# Mutations at the interface of a nanobody and a Leptospira ASCH domain protein

The target was an ASCH domain-containing protein from Leptospira, possibly a single domain of it. The site comprised helical and loop segments bearing hydrophobic, polar and charged side chains.

Target sequence: MILSFRKYIQYLGPTSFKEKILAGEKIHSIRRDEKDRWRSGRKIQMAYGVRTKYYECFASPLCSGAEKIKIKWTGRDYKLPLGSIPEIFIEGKKLSYEECEELSQNDGFESFSDFCIYFDHDFEGKIIHWTEKRYSK

Starting nanobody (VHH): DVQLVESGGGLVQAGGSLRLSCAASGFTNPSGSMYWGRQAPGKGREWVSGIRGRSSFTYYADSVKGRFTISRDNAKNTLYLQMNNLKPEDTALYYCARNRSRFEALFYWGQGTQVTVSS

Backbone model:
Amino acid sequence: MILSFRKYIQYLGPTSFKEKILAGEKIHSIRRDEKDRWRSGRKIQMAYGVRTKYYECFASPLCSGAEKIKIKWTGRDYKLPLGSIPEIFIEGKKLSYEECEELSQNDGFESFSDFCIYFDHDFEGKIIHWTEKRYSK
Amino acid sequence: DVQLVESGGGLVQAGGSLRLSCAASGFTNPSGSMYWGRQAPGKGREWVSGIRGRSSFTYYADSVKGRFTISRDNAKNTLYLQMNNLKPEDTALYYCARNRSRFEALFYWGQGTQVTVSS
């Protein structure tokens, strides 16, 4: 299955996701997966420029599993981050702030603040893994 | 005693220029990512520009590309926004922001500096 990656995120600039994946710094990706299509043994075709002339498949690891993730914004003004941060749940377990920073860096963001610039809304999906790292036990 | 203090706002004619400054103090990491945001009357806040601490990459909102330039002086711990060819739609309260590593809030924000562009 193809997993497409952005080269650029509004407000954050170049992602360097390919370089971070190849360096072992980005070790998972967070996606909607309502039909539970991502599971252990599924081949991940990691690509830029899907359905364009700039298409590049740059890695093909196996999916090592998926964990459910929920992002819940409790503040009323997501674009005014004063005093408002989201709650993150992995397999129903609420993460600490330190765990949110770890999750964000493992997903290829420089910080939890950058992660929240991208995930600026309520979200429910999967952490798609290609390493042995897990947040739940 | 963490502070972000914006300055350089004012009233300017359309087509004119202003340079905003944001003095940062009390941060343990002087090279953290910094941002400019703005809020026009009766509208929500929007991001205008940012400069990333580790990579020196910059970004701009589409509405300001080619007219605004973000820069910083790490020795002075100061962020700048050069605003050229100003338009009435650039009228807003401009905020400086900086990310945190250990606090409950995602960003520190300054009080803002007003920019008013007359036609």

Numbering is sequential along each chain rather than following an antibody scheme. All structures and changes in binding came from computation, not experiment. Each variant was built on, and compared with, the best design so far, termed the reference.

## Arg52Ile and Tyr59Val

These CDR2 mutations were made in the starting nanobody, which had no reliable binding mode and hence no assignable contacts. Predicted binding was reduced. The variant could not be placed reliably either, leaving the cause unknown.

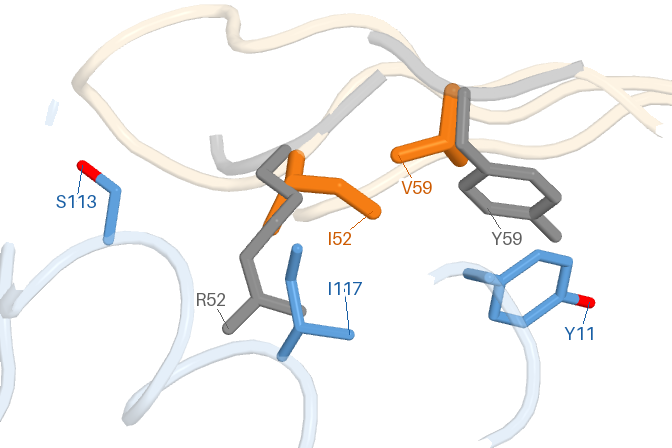
Arg52Ile and Tyr59Val near target Tyr11, Ser113 and Ile117, with the old binder overlaid on the new pose (old side chains gray, new orange, target blue). Throughout, dashed lines are the polar contacts of just the one model drawn; some don't hold up in repeat predictions, and the text doesn't count them.

## Asn99Leu

In CDR3, Asn99, whose partners were likewise undefined, became hydrophobic leucine. The mutation was expected to hurt, and no dependable interface emerged to explain why.

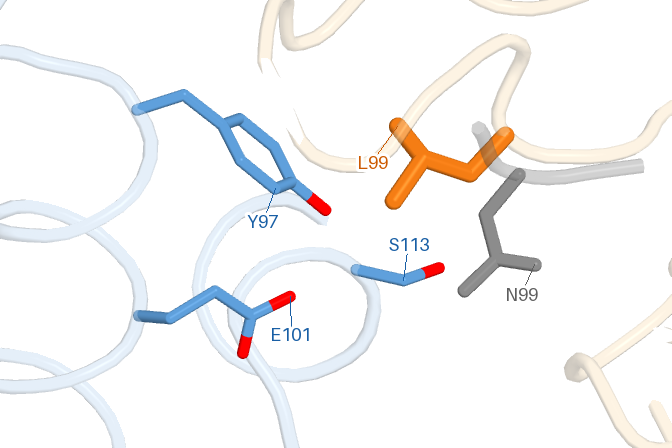
Asn99Leu near target Tyr97, Glu101 and Ser113, with the old binder overlaid on the new pose.

## Ser33Arg and Leu106Val

This variant added a positive charge to CDR1 and shortened a CDR3 side chain, at positions without established contacts. The pair was predicted to be harmful. Placement remained uncertain, and the starting design stayed the reference.

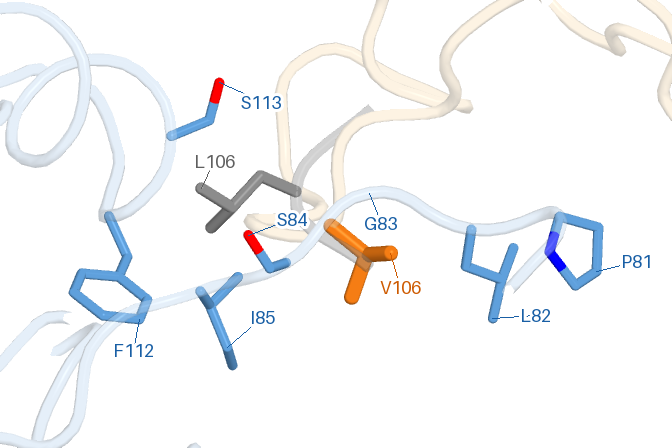
Leu106Val beside target Pro81 to Ile85, Phe112 and Ser113.

## Phe57Tyr and Phe103Pro

Two phenylalanines with unresolved contacts were replaced, by tyrosine in CDR2 and proline in CDR3. Predicted affinity was higher, and the variant became the reference. A credible complex appeared, with Tyr57 against target Pro14 and Pro103 against target Tyr97. Proline stacks well on aromatic rings and may also have stiffened CDR3, although neither mutation could be credited alone.

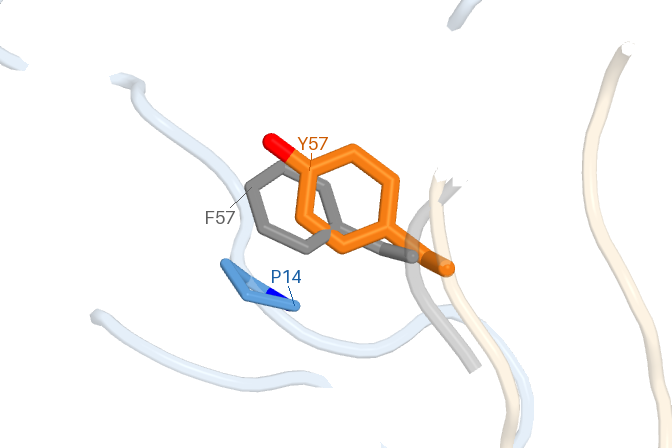
Phe57Tyr beside target Pro14.

## Pro103Tyr and Ala105Ser

In CDR3, Pro103 rested on target Tyr97, while Ala105 grazed target Ile85. Changing them to tyrosine and serine was expected to give a weaker binder. The binding mode became uncertain again, perhaps because the loop lost proline's constraint.

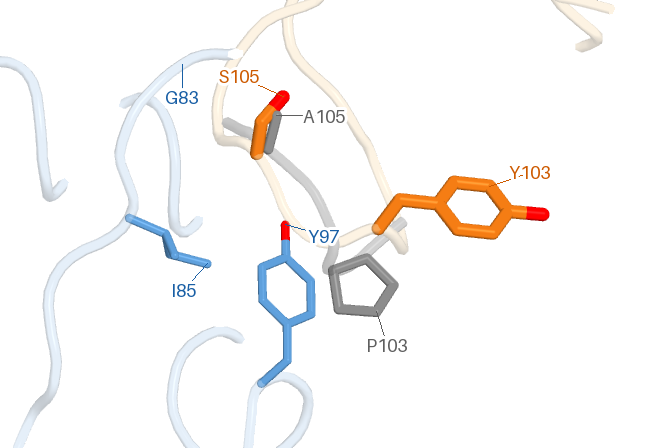
Pro103Tyr and Ala105Ser with target Gly83, Ile85 and Tyr97.

## Arg52Asn and Leu106Val

Arg52 lay against target Leu12 and formed salt bridges with Glu110 and Asp114. Leu106 nestled among target Trp73, Pro81, Ile85, Phe112 and Cys116, with a backbone hydrogen bond to Ser113. With asparagine and valine in their places, predicted binding was sharply reduced. No reliable complex remained; lost charge pairing, poorer hydrophobic packing or both could have been responsible.

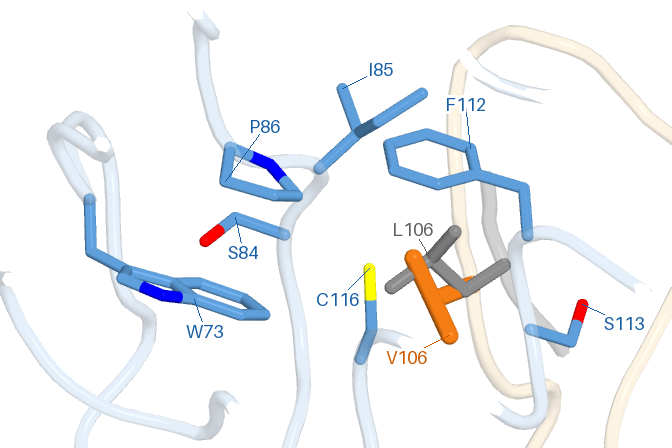
Leu106Val among target Trp73, Ile85, Phe112, Ser113 and Cys116.

## Arg102Ser

Arg102 of CDR3, which only brushed target Tyr97, was shortened to serine. This was predicted to be helpful and was carried forward. Ser102 made a backbone hydrogen bond to that tyrosine, although Leu106 lost contact with target Trp73. A smaller side chain may have let the backbone settle closer.

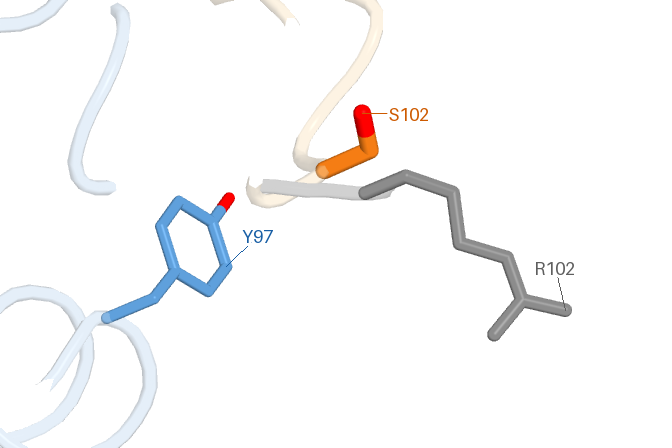
Arg102Ser beside target Tyr97.

## Ser102Ile and Leu106Ile

Isoleucine replaced both Ser102, bonded to target Tyr97, and Leu106, then touching target Ile85, Phe112, Ser113 and Cys116. Predicted affinity was much lower. Ile102 scarcely reached the tyrosine, Ile106 kept its neighbours except target Ser113, and framework Arg45 lost contact with target Leu82. Branching close to the backbone may have distorted CDR3.

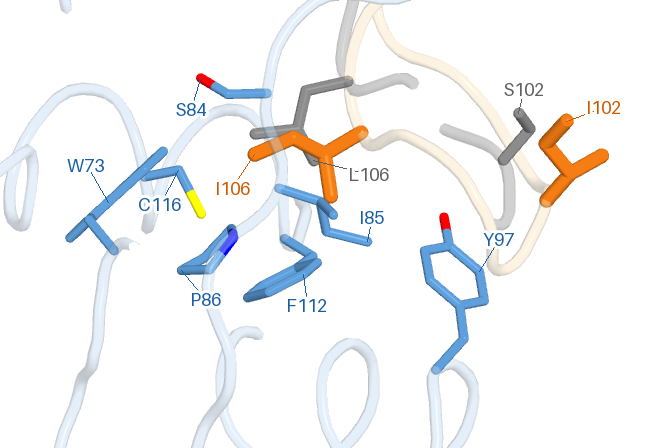
Ser102Ile and Leu106Ile with target Trp73, Ile85, Tyr97, Phe112 and Cys116.

## Ser102Ile

Ser102, with its bond to target Tyr97, was next changed to isoleucine alone. The mutation was expected to hurt. The backbone hydrogen bond survived, so the contacts did not explain the decline. The penalty was milder than for the double mutation, suggesting that Leu106Ile had added to that loss.

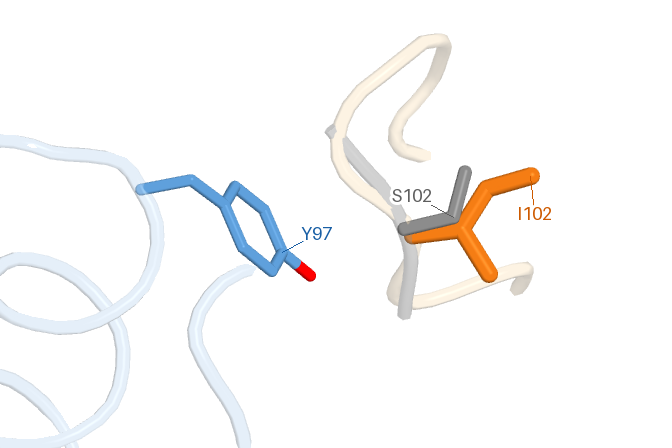
Ser102Ile beside target Tyr97.

## Pro103Tyr

Tyrosine replaced Pro103, which leaned on target Tyr97, this time with Ala105 intact. A weaker binder was expected. Tyr103 still lay against the same residue, so proline's advantage plausibly came from its compact shape or backbone restraint.

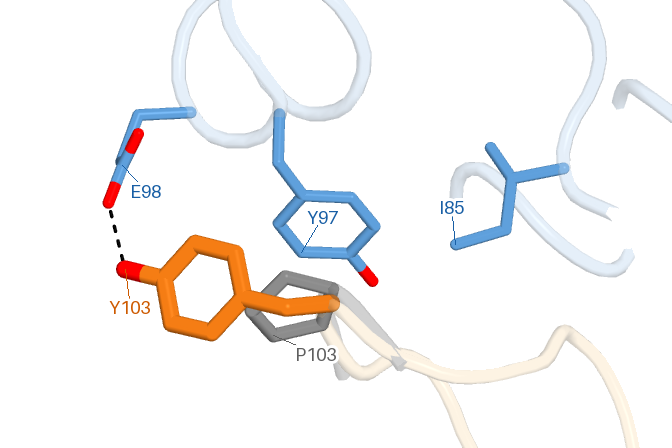
Pro103Tyr with target Ile85, Tyr97 and Glu98.

## Ser33Asn

Ser33 in CDR1, which had no persistent target contact, became asparagine. Predicted binding improved, making this the new reference. Asn33 formed a hydrogen bond to target Glu110, probably because its amide could reach a carboxylate too distant for serine.

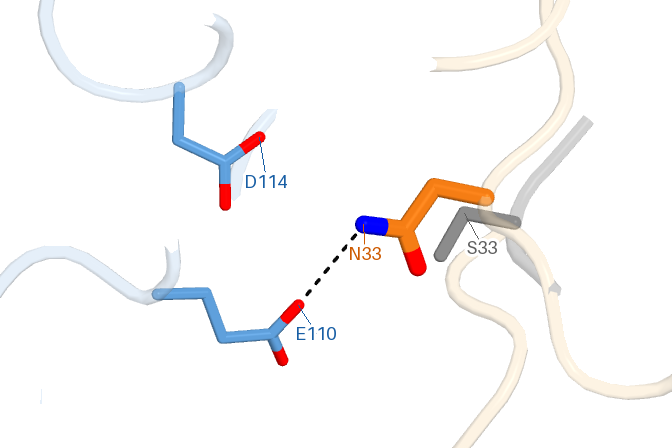
Ser33Asn with target Glu110 and Asp114.

## Ala105Leu

Ala105, in marginal contact with target Ile85, was enlarged to leucine. The change was predicted to be harmful. Leu105 met target Gly83 instead, suggesting that the added bulk did not fit where alanine had sat.

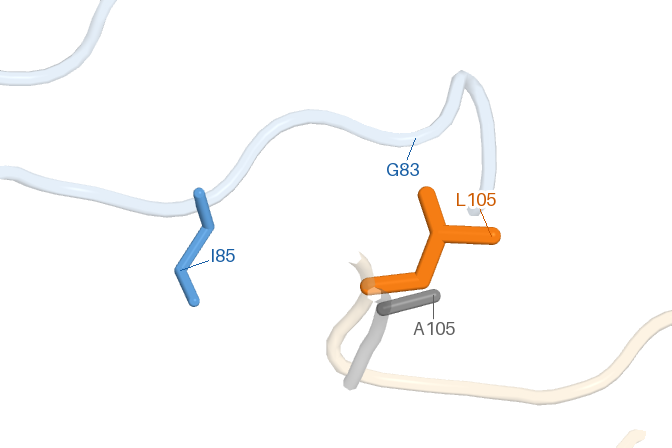
Ala105Leu with target Gly83 and Ile85.

## Arg52Tyr

Tyrosine replaced Arg52, which touched target Leu12 and paired with Glu110 and Asp114. Predicted affinity fell. Tyr52 stayed against target Leu12 and hydrogen-bonded to its backbone, and binder Asn99 gained a bond to target Ser113. However, the salt bridges disappeared, as did the bond from Asn33 to target Glu110. Neutral hydrogen bonds apparently could not replace a positive charge at this acidic patch.

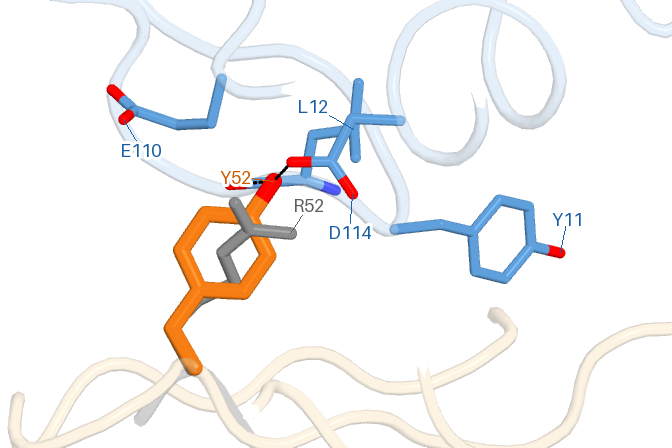
Arg52Tyr with target Tyr11, Leu12, Glu110 and Asp114.

## Leu106Gly

Glycine removed the Leu106 side chain, which in this reference contacted target Pro81, Ile85, Phe112 and Cys116. The variant was expected to be a far weaker binder. It had no dependable placement, consistent with an emptied hydrophobic pocket, a looser loop or both.

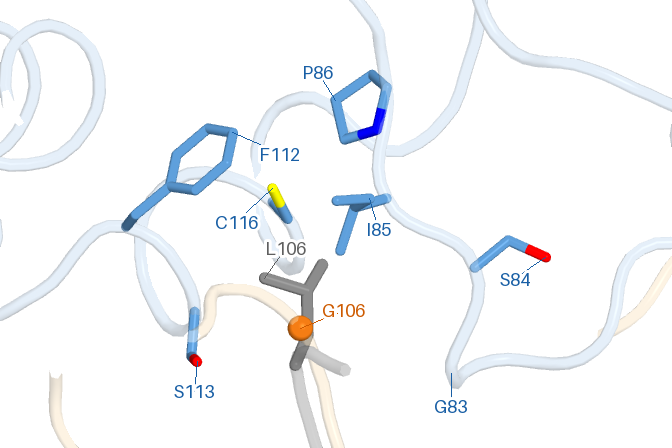
Leu106Gly with target Gly83 to Pro86, Phe112, Ser113 and Cys116.

## Gly53Lys and Ser101Tyr

Gly53 in CDR2 had no lasting contact, and Ser101 in CDR3 only skimmed target Tyr97 and Glu101. Introducing lysine and tyrosine was expected to help, and both were kept. Lys53 found no stable partner, whereas Tyr101 lay against target Ser111. Elsewhere, binder Arg45 met target Pro81, the Ala61 backbone bonded to target Tyr11, and Asn99 bonded to target Ser113. The aromatic ring may have improved the overall seating, but its effect was not separated from the lysine's.

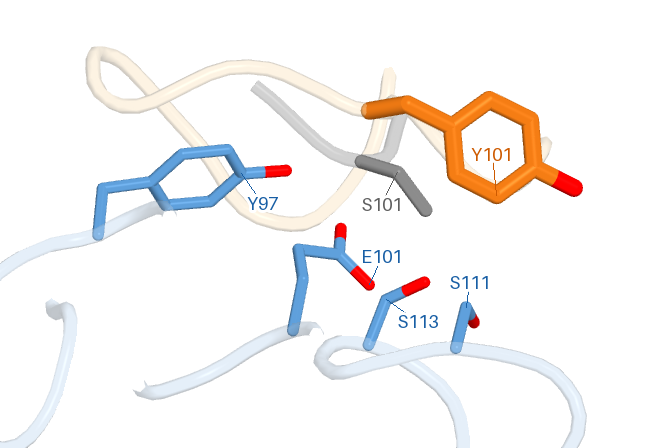
Ser101Tyr with target Tyr97, Glu101, Ser111 and Ser113.

## Leu106Val and Phe107Tyr

Leu106 now sat among target Trp73, Ile85, Phe112, Ser113 and Cys116, while its CDR3 neighbour Phe107 covered target Ser113 and Ile117. Shortening the first and adding a hydroxyl to the second greatly reduced predicted binding. The complex was no longer well defined. Every variant containing Val106 had fared poorly, hinting that valine underfilled the pocket, though it was never tested alone.

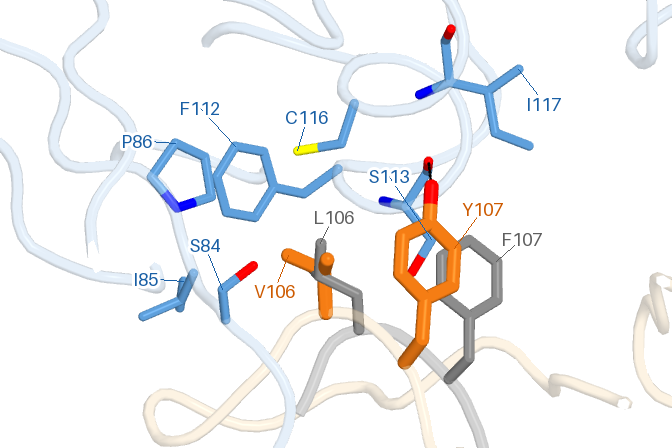
Leu106Val and Phe107Tyr with target Ile85, Phe112, Ser113, Cys116 and Ile117.

## The final design and the preferences of the site

The best design carried Ser33Asn, Gly53Lys, Phe57Tyr, Ser101Tyr, Arg102Ser and Phe103Pro. It had a confidently modelled interface and was expected to be a far stronger binder than the starting nanobody.

Final sequence: DVQLVESGGGLVQAGGSLRLSCAASGFTNPSGNMYWGRQAPGKGREWVSGIRKRSSYTYYADSVKGRFTISRDNAKNTLYLQMNNLKPEDTALYYCARNRYSPEALFYWGQGTQVTVSS

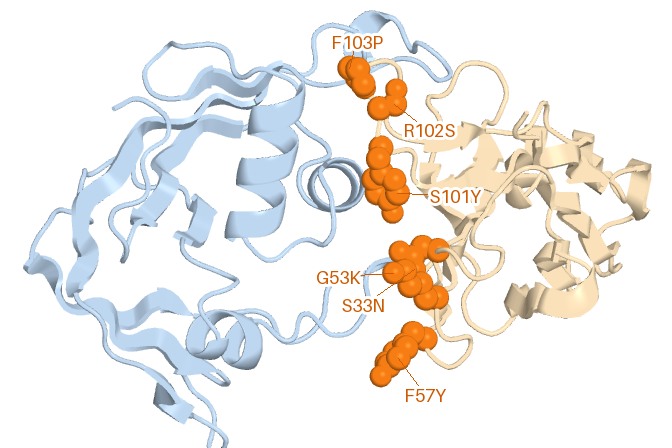
The final complex, with the target pale blue, the binder pale orange and side chains differing from the start as orange spheres.

The predictions favored leucine at binder position 106, in the hydrophobic pocket around target Ile85, Phe112 and Cys116. At the acidic patch of target Glu110 and Asp114, they favored positively charged Arg52 and the hydrogen-bonding amide of Asn33. Beside target Tyr97, small Ser102 and rigid Pro103 were preferred. Tyrosines at 57 and 101 appeared to suit target Pro14 and Ser111, although each arrived with another mutation.

Unchanged residues completed the modelled interface. Binder Tyr35, Asn99 and Phe107 engaged the helix bearing target Ser113, Asp114 and Ile117, while binder Trp47, Tyr59, Tyr60 and Ala61 held the target loop from Gln10 to Gly13 through aromatic packing and backbone hydrogen bonds.

The predictions argued against shrinking or rebranching Leu106, neutralizing Arg52, and placing bulky side chains at binder positions 102, 103 or 105.